Nanobody variants against a CopG family ribbon-helix-helix protein

The target was a ribbon-helix-helix protein of the CopG family from a Chloroflexota bacterium, and the sequence used may represent one domain of it. The site was mostly helical, mixing aromatic and aliphatic side chains with many acidic ones, and also included a few loop residues.

Target sequence: MHGVQETAMSKRKVSIGIGDVALRRLDELGRESGESRSAAAARLVEEGLRMARHPGIVFRDGATGRRPALADGPQVWVLAEIFREMPLDNTEAIERAADYTAALMELTREQLSEAINYYLDYRDEIDEWIRRNDEAAEQAYAEWVRKQELARA

Starting nanobody (VHH, 124 residues): EVQLVESGGGVVQPGRSLRLSCAASGFTFSRHFMHWVRQAPGKGLEWIGNIGKQGSTKYNPSLKSLVTISRDDSTNTLYLQMNSLRAEDTAIYYCARIIMFFIDGGFYFFDYSWGKGTLVTVSS

Backbone model:
């Protein structure tokens, strides 16, 4: 098992010097996100380190929070969910699941591999988001479908 | 390959009950919302309801008292129980797997798979 789960870590305080322009931009970002300077800086360091390990992944703000996504594609959790819902019990099955997911989402196999590699490194974090999102979706789903039915009438 | 095969249709008398089945294969059934829809002669598709990954059900309000959707994840089977059938319930009944996600407050539709349907005729 080469994946790493980074869920509950002790915080360590460090001192760093940053230039005045970068500091102003950090404070502007923190105001936009509702984060303290310290929280915004810690988040940017974590994201920067993840993106260095996974160069095809970026972090995007969305209505329900900030999440990893392919730089030129969808959020990682969407791809992970489609992929893992296919049979994966042997090499041929895994290849078919990858081909299916890439084709469905109009991605190259390289793009898909970048997302899946990120998912494997942060599986528990992403699986927990999927679980929470499923709960929200169930609450909204019947209303959404009912609206689609009425629009057809 | 995703396959959905409906069964249990046929001719029934008004007021009777009928249970439809849908056998699913080619995907992890337990991880999908599953839907029933129908199409009466000369009409558009009508959504009957769905069942979620943990068994939570939602129904078309106009059909809620007449139908019950259930699933058996151990046999990859979806069920539709219909009661007090009326002539207007004559339709082709389809089960469906719909790939859609709730992303940032909205639903995004990516794909769907439908069976060939099973005909239910309610006739005296």

All structures and outcomes came from a structure prediction model rather than from measurement, and real binding may differ. Residues are numbered sequentially along each chain, not by an antibody scheme, and CDR1 to CDR3 denote the binder's complementarity-determining loops. Each design carried one mutation of the best design so far and was compared with it.

Design 1. F102L, in CDR3, underperformed the starting design in silico. Binder Phe102 had rested against target Ala136, Ala137 and Ala140, with a backbone hydrogen bond to Asn133. The leucine variant could not be placed reliably on the target, so its contacts were unknown and the cause of the loss in this background was unclear. Phenylalanine was retained.

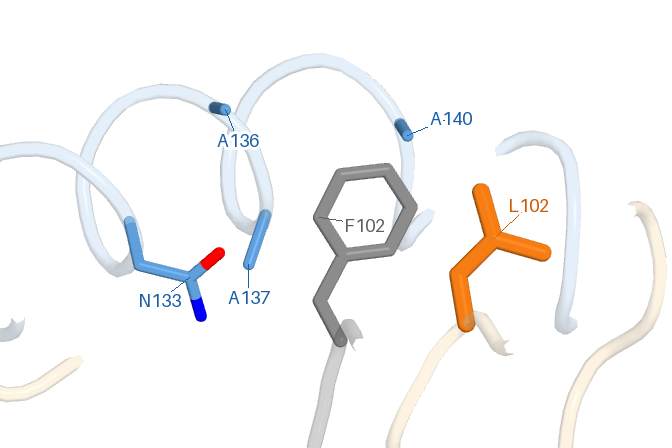
F102L overlaid on the earlier pose near target Asn133, Ala136, Ala137 and Ala140, with the old side chain gray, the new one orange and target residues blue. Dashes in these pictures mark polar contacts in a single prediction; only those that persist from model to model count as bonds in the text.

Design 2. The CDR2 mutation S56D was predicted to diminish binding. Binder Ser56 had only grazed target Glu138, and no dependable binding mode emerged with aspartate. A carboxylate placed beside that glutamate may have been repelled where a neutral hydroxyl was tolerated. The mutation was dropped.

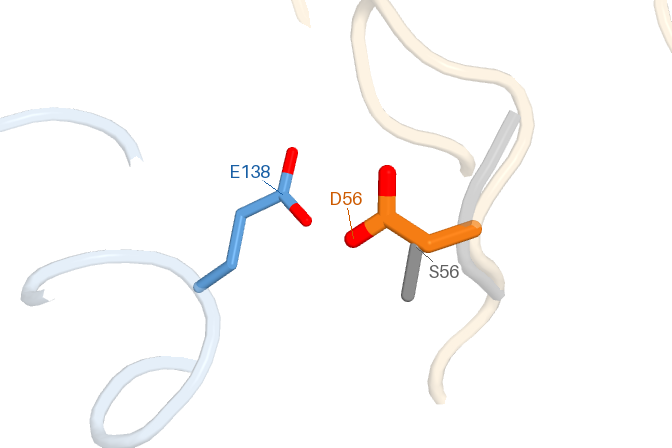
S56D overlaid on the earlier pose beside target Glu138.

Design 3. With M100I in CDR3, the nanobody underperformed in silico. Binder Met100 had lain against target Tyr141 and Trp144, whereas the variant's position was uncertain. Flexible, unbranched methionine can adapt to aromatic rings, and isoleucine, which branches next to the backbone, perhaps could not follow the same path. Methionine stayed.

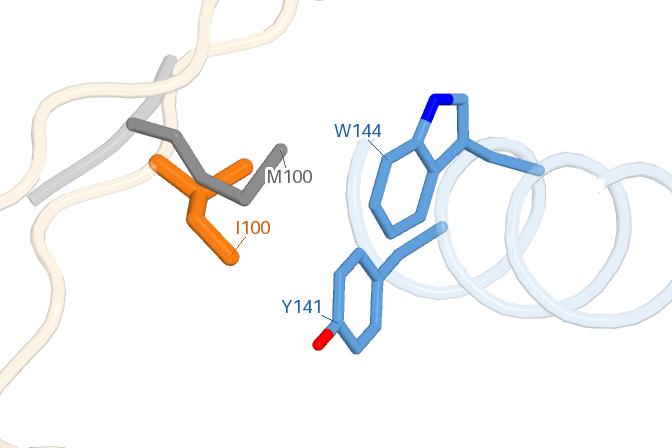
M100I with target Tyr141 and Trp144.

Design 4. G52T, in CDR2, left predicted binding about the same. Binder Gly52 had made marginal contact with target Glu138, while threonine leaned on target Tyr141. Binder Asn50 gained a hydrogen bond to that tyrosine and binder Phe109 met target Trp144, but binder His35 lost its hydrogen bond and packing with the tyrosine. These changes may have offset one another, and glycine was kept.

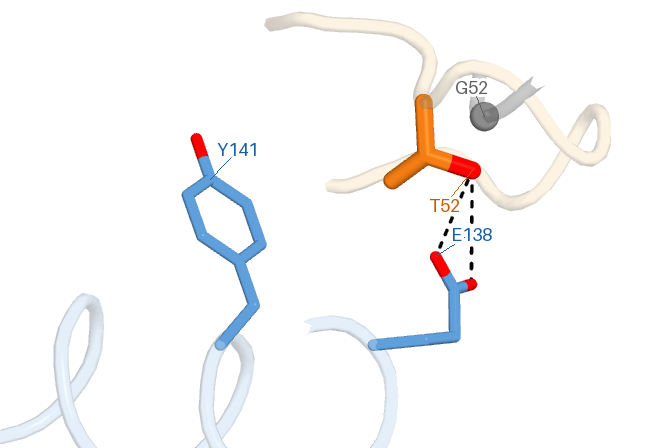
G52T with target Glu138 and Tyr141.

Design 5. The CDR3 mutation D104N was predicted to diminish binding and was not adopted. Binder Asp104 had sat against target Gly62 and Ala63, hydrogen bonding to the backbone of Ala63 and Thr64 and to the side chains of Thr64 and Gln75. It also formed a salt bridge with target Arg67. The variant gave no trustworthy complex. Asparagine removes the charge and replaces an acceptor oxygen with a donor group, which probably suited this cluster of donors poorly.

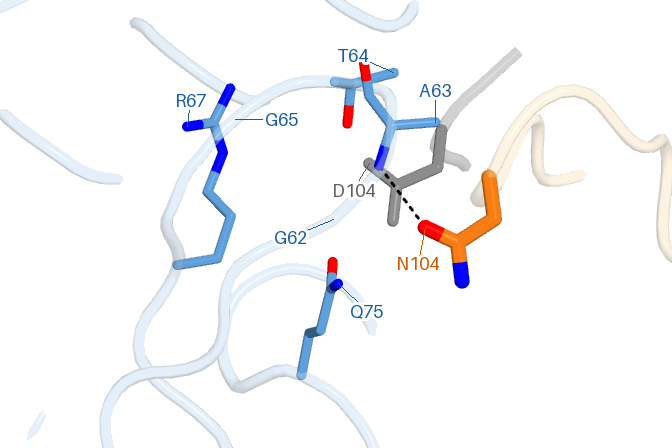
D104N with target Gly62, Ala63, Thr64, Gly65, Arg67 and Gln75.

Design 6. H32F, in CDR1, performed on a par with the starting design in silico. Both histidine and phenylalanine lay against target Glu85, and elsewhere binder Asn50 gained a hydrogen bond to target Tyr141. Either ring apparently served for this contact, and histidine remained.

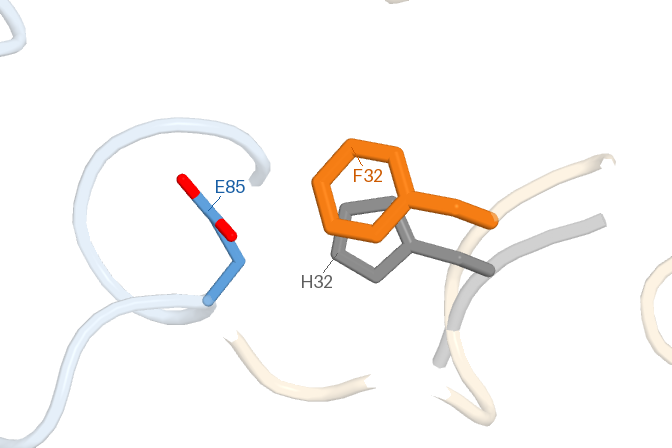
H32F beside target Glu85.

Design 7. Predicted binding was essentially unchanged by T28P in CDR1. Binder Thr28 had touched target Glu85 and hydrogen bonded to its backbone. Proline, which has neither a backbone NH nor a hydroxyl, contacted target Met86 instead. The nanobody shifted, and binder His35 and Met100 lost their contacts with target Tyr141. The contacts did not explain why these losses cost so little. Threonine was kept.

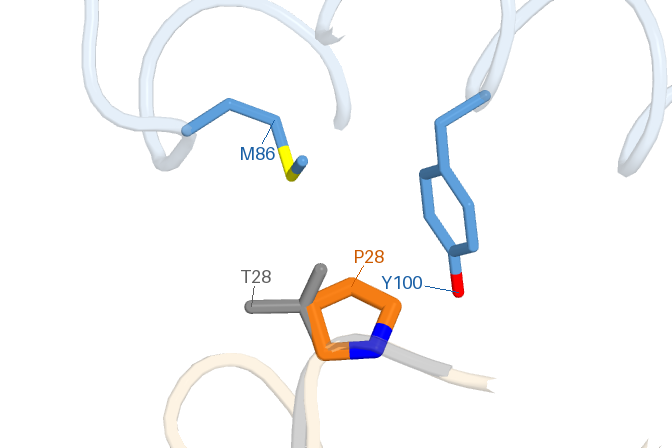
T28P with target Met86 and Tyr100, the old binder overlaid on the new pose.

Design 8. F33W, in CDR1, outperformed the starting design in silico. Binder Phe33 had covered target Glu138 and Tyr141, and the larger indole also reached Ala137. In the binder's CDR2, Asn50 gained a hydrogen bond to target Tyr141, while Gln54 gained packing and Ser56 a backbone hydrogen bond with target Glu138. Binder His35 parted from target Tyr141, and binder Trp47 from target Val145. Broader coverage of the helix and closer engagement of CDR2 plausibly outweighed those losses. This became the best design so far.

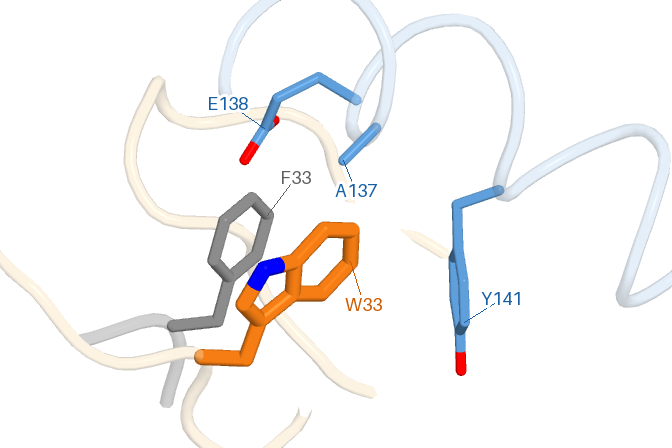
F33W with target Ala137, Glu138 and Tyr141.

Design 9. Adding F107W in CDR3 gave a design that underperformed design 8 in silico. Binder Phe107 had spanned target Ala137, Ala140, Tyr141 and Trp144, but tryptophan kept only Ala137 and Tyr141. Binder Trp33 also lost target Ala137, and binder Ser56 lost its backbone hydrogen bond to target Glu138. The indole was probably too bulky to settle against this helix face, and phenylalanine was retained.

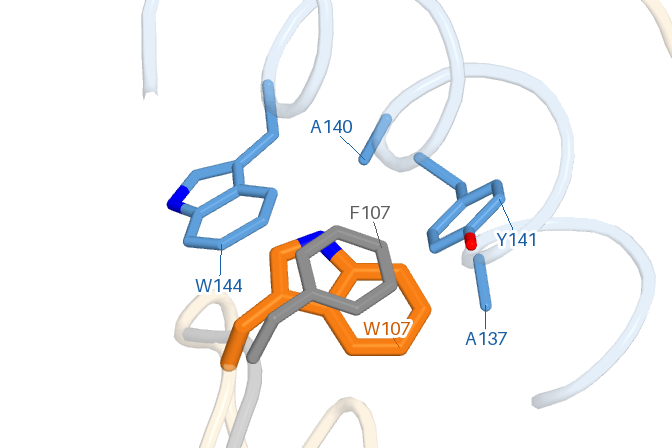
F107W with target Ala137, Ala140, Tyr141 and Trp144.

Design 10. D104N, now made in design 8, was predicted to diminish binding sharply. Here binder Asp104 had the same contacts with target Gly62, Ala63, Thr64 and Gln75 as before, but no salt bridge to Arg67. The variant again could not be positioned with confidence. Loss of that bridge therefore could not account for both results, which pointed instead to the hydrogen bonds accepted by the carboxylate. Aspartate stayed.

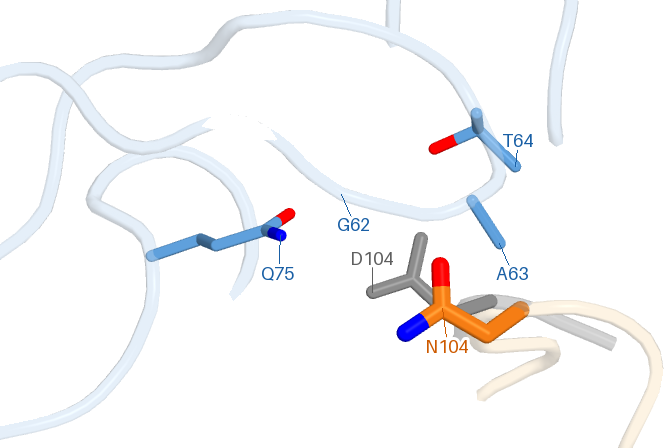
D104N with target Gly62, Ala63, Thr64 and Gln75.

Design 11. D104S, at the same CDR3 position, underperformed by a wide margin in silico and was discarded. No reliable complex was obtained. Serine is shorter than aspartate and uncharged, so its single hydroxyl was unlikely to bridge the target's Ala63 and Thr64 backbone and Gln75 as the carboxylate had.

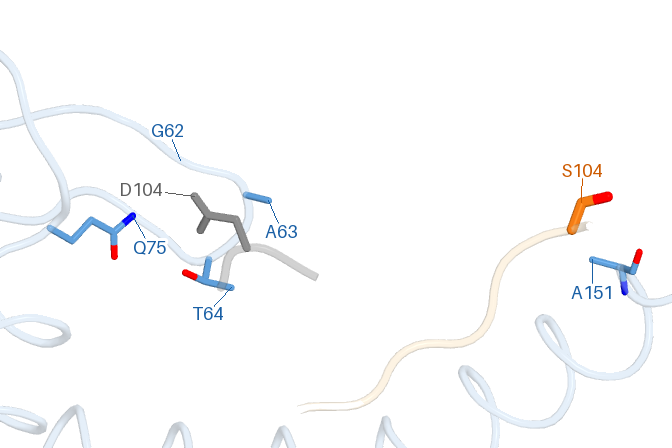
D104S overlaid on the earlier pose with target Gly62, Ala63, Thr64 and Gln75.

Design 12. The CDR3 mutation D111Y was predicted to diminish binding greatly. Binder Asp111 had hydrogen bonded to target Tyr100 and touched Leu104, whereas the variant had no well-defined placement. A large phenol ring may have crowded this spot while removing a well-placed acceptor. The mutation was not carried forward.

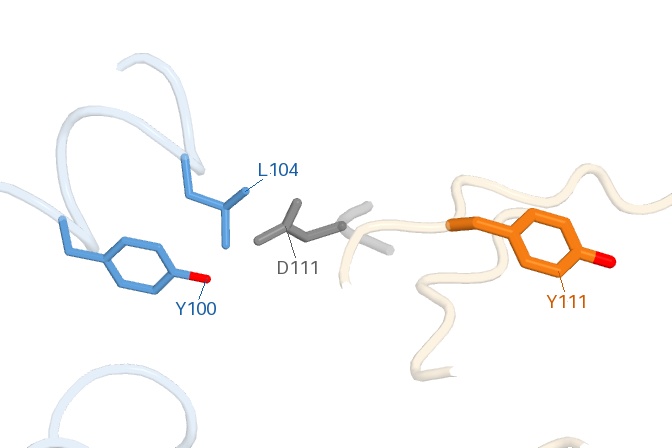
D111Y overlaid on the earlier pose with target Tyr100 and Leu104.

Design 13. K58S, in CDR2, far outperformed design 8 in silico. Binder Lys58 had stretched across target Tyr141 and Val145, and serine touched only Tyr141. No new contact explained the gain. One possibility was that serine avoided the cost of holding a long, charged side chain against a largely nonpolar surface. F33W+K58S became the best design so far.

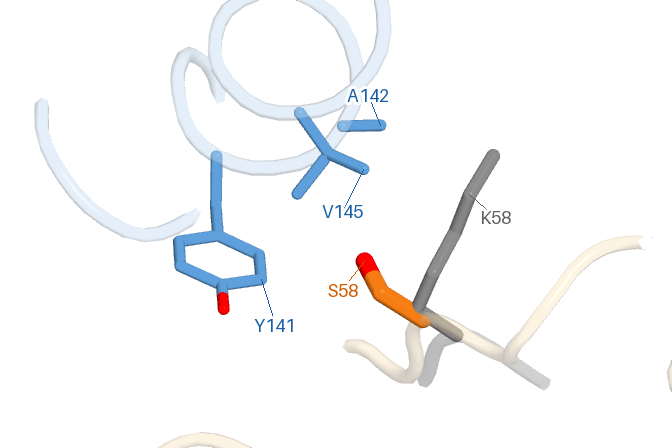
K58S with target Tyr141, Ala142 and Val145.

Design 14. With I103L in CDR3, the nanobody markedly underperformed design 13 in silico. Binder Ile103 had engaged both Trp77 and Val78 of the target, but leucine reached only Trp77. The adjacent binder Asp104 also lost its packing against target Gly62 and its hydrogen bonds to Thr64. Because the two side chains are isomers, shape was the likely cause, with isoleucine both fitting the patch and positioning its neighbor. Isoleucine was kept.

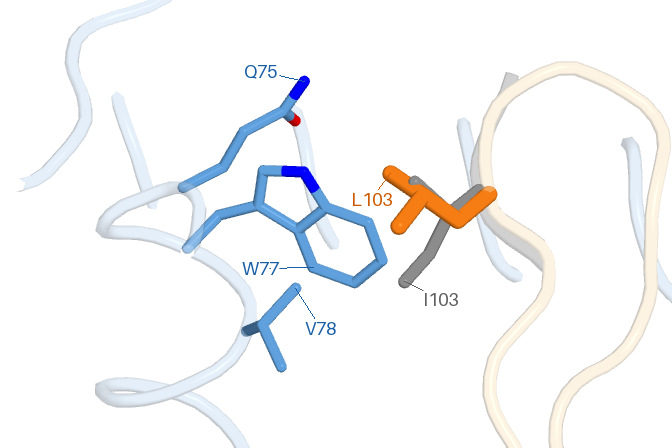
I103L with target Gln75, Trp77 and Val78.

Design 15. H32Y, in CDR1, roughly matched design 13 in silico. In this background binder His32 had hydrogen bonded to target Glu85, which tyrosine merely brushed. In the binder's framework, Trp47 gained contact with target Val145 and Pro61 with target Glu149, possibly compensating. As in design 6, the position seemed tolerant of another aromatic ring, and histidine remained.

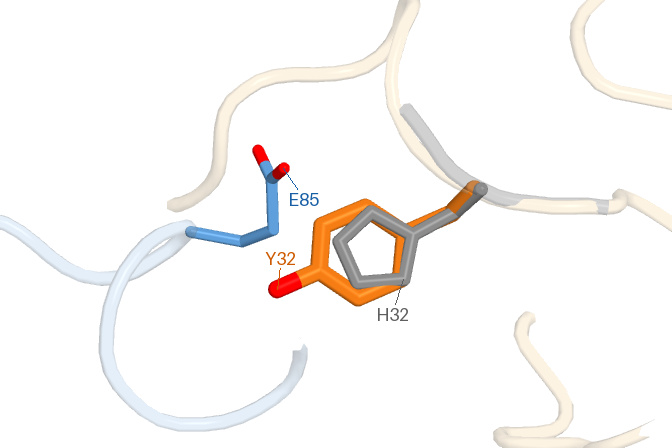
H32Y beside target Glu85.

Design 16. N50L, in CDR2, was predicted to diminish binding substantially. Binder Asn50 had both packed against target Tyr141 and hydrogen bonded to it, and leucine preserved only the packing. Binder Ser56 lost its hold on target Glu138, and binder Ser58 on Tyr141, although binder Trp33 gained a hydrogen bond to target Asp134. The small polar amide probably helped seat CDR2 along the helix, and it was retained.

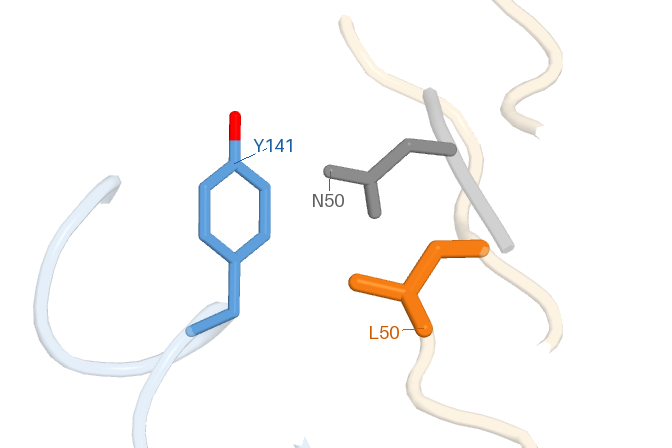
N50L beside target Tyr141.

Design 17. The CDR3 mutation F102L, this time made in design 13, was predicted to boost binding. Like phenylalanine, binder Leu102 made a backbone hydrogen bond to target Asn133 and lay against Ala136 and Ala137, but it no longer reached Ala140. These contacts did not account for the improvement. The contrast with design 1 suggested a dependence on F33W, K58S or both, which the series did not separate. The mutation was carried forward.

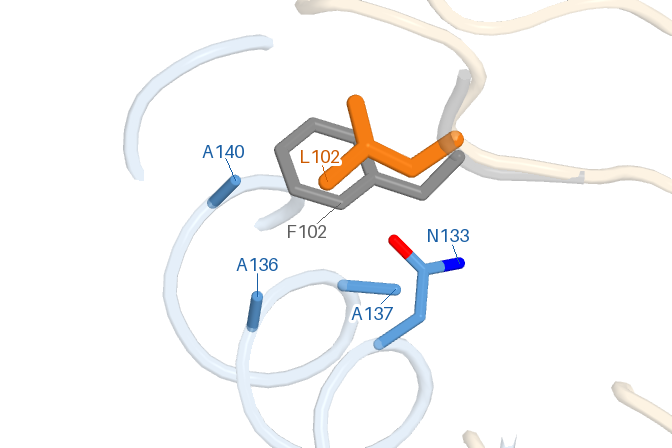
F102L with target Asn133, Ala136, Ala137 and Ala140.

Design 18. D111F, in CDR3, heavily underperformed design 17 in silico. Binder Asp111 had still hydrogen bonded to target Tyr100 and contacted Leu104, and the variant yielded no credible binding mode. Phenylalanine's side chain cannot make that bond. Since tyrosine had also fared poorly despite its hydroxyl, aromatic bulk or loss of the carboxylate was the likely cause. Aspartate was kept.

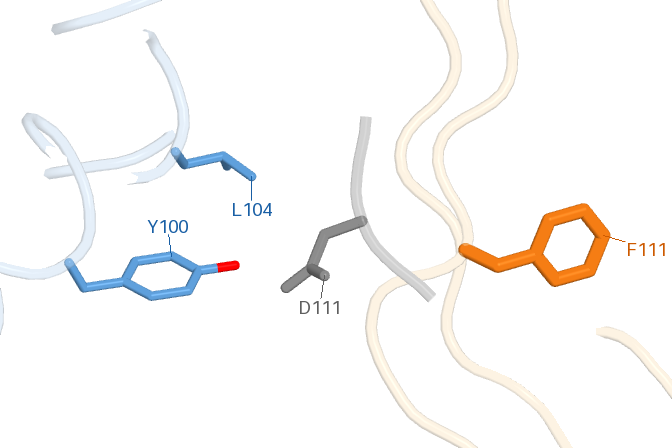
D111F overlaid on the earlier pose with target Tyr100 and Leu104.

The best design overall was design 17, carrying F33W+K58S+F102L. It far outperformed the starting nanobody in silico, and its interface was predicted with confidence.

Final sequence: EVQLVESGGGVVQPGRSLRLSCAASGFTFSRHWMHWVRQAPGKGLEWIGNIGKQGSTSYNPSLKSLVTISRDDSTNTLYLQMNSLRAEDTAIYYCARIIMFLIDGGFYFFDYSWGKGTLVTVSS

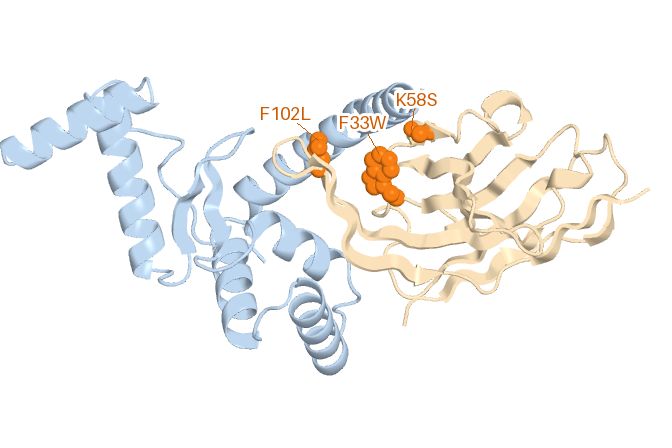
The whole final complex, with the target pale blue, the binder pale orange and side chains that differ from the start shown as orange spheres.

Taken together, the predictions favored a binder that covered the target helix from Asn133 to Trp144 with closely sized nonpolar side chains. In the binder these were tryptophan at 33, methionine at 100, phenylalanine at 107 and, once Trp33 and Ser58 were present, leucine at 102. Beside them, small neutral polar residues were preferred at binder positions 50, 56 and 58, facing target Glu138 and Tyr141.

Elsewhere, binder Phe101 and Ile103 covered the hydrophobic patch around target Trp77 and Val78. The predictions strongly favored aspartate at binder position 104, for hydrogen bonds to target Ala63, Thr64 and Gln75, and at 111, facing target Tyr100. Binder Arg31 and Lys53 formed modelled salt bridges with target Glu81 and Asp134, although they, like Phe101, were never varied. Binder positions 28, 32 and 52 tolerated the replacements tried, without benefit.

The changes that the predictions disfavored in the binder were replacing either aspartate, placing an acid at 56, keeping lysine at 58, introducing leucine at 50 and enlarging the ring at 107. Even conservative hydrophobic exchanges at 100 and 103 were predicted to diminish binding, so side-chain shape appeared to matter alongside hydrophobicity.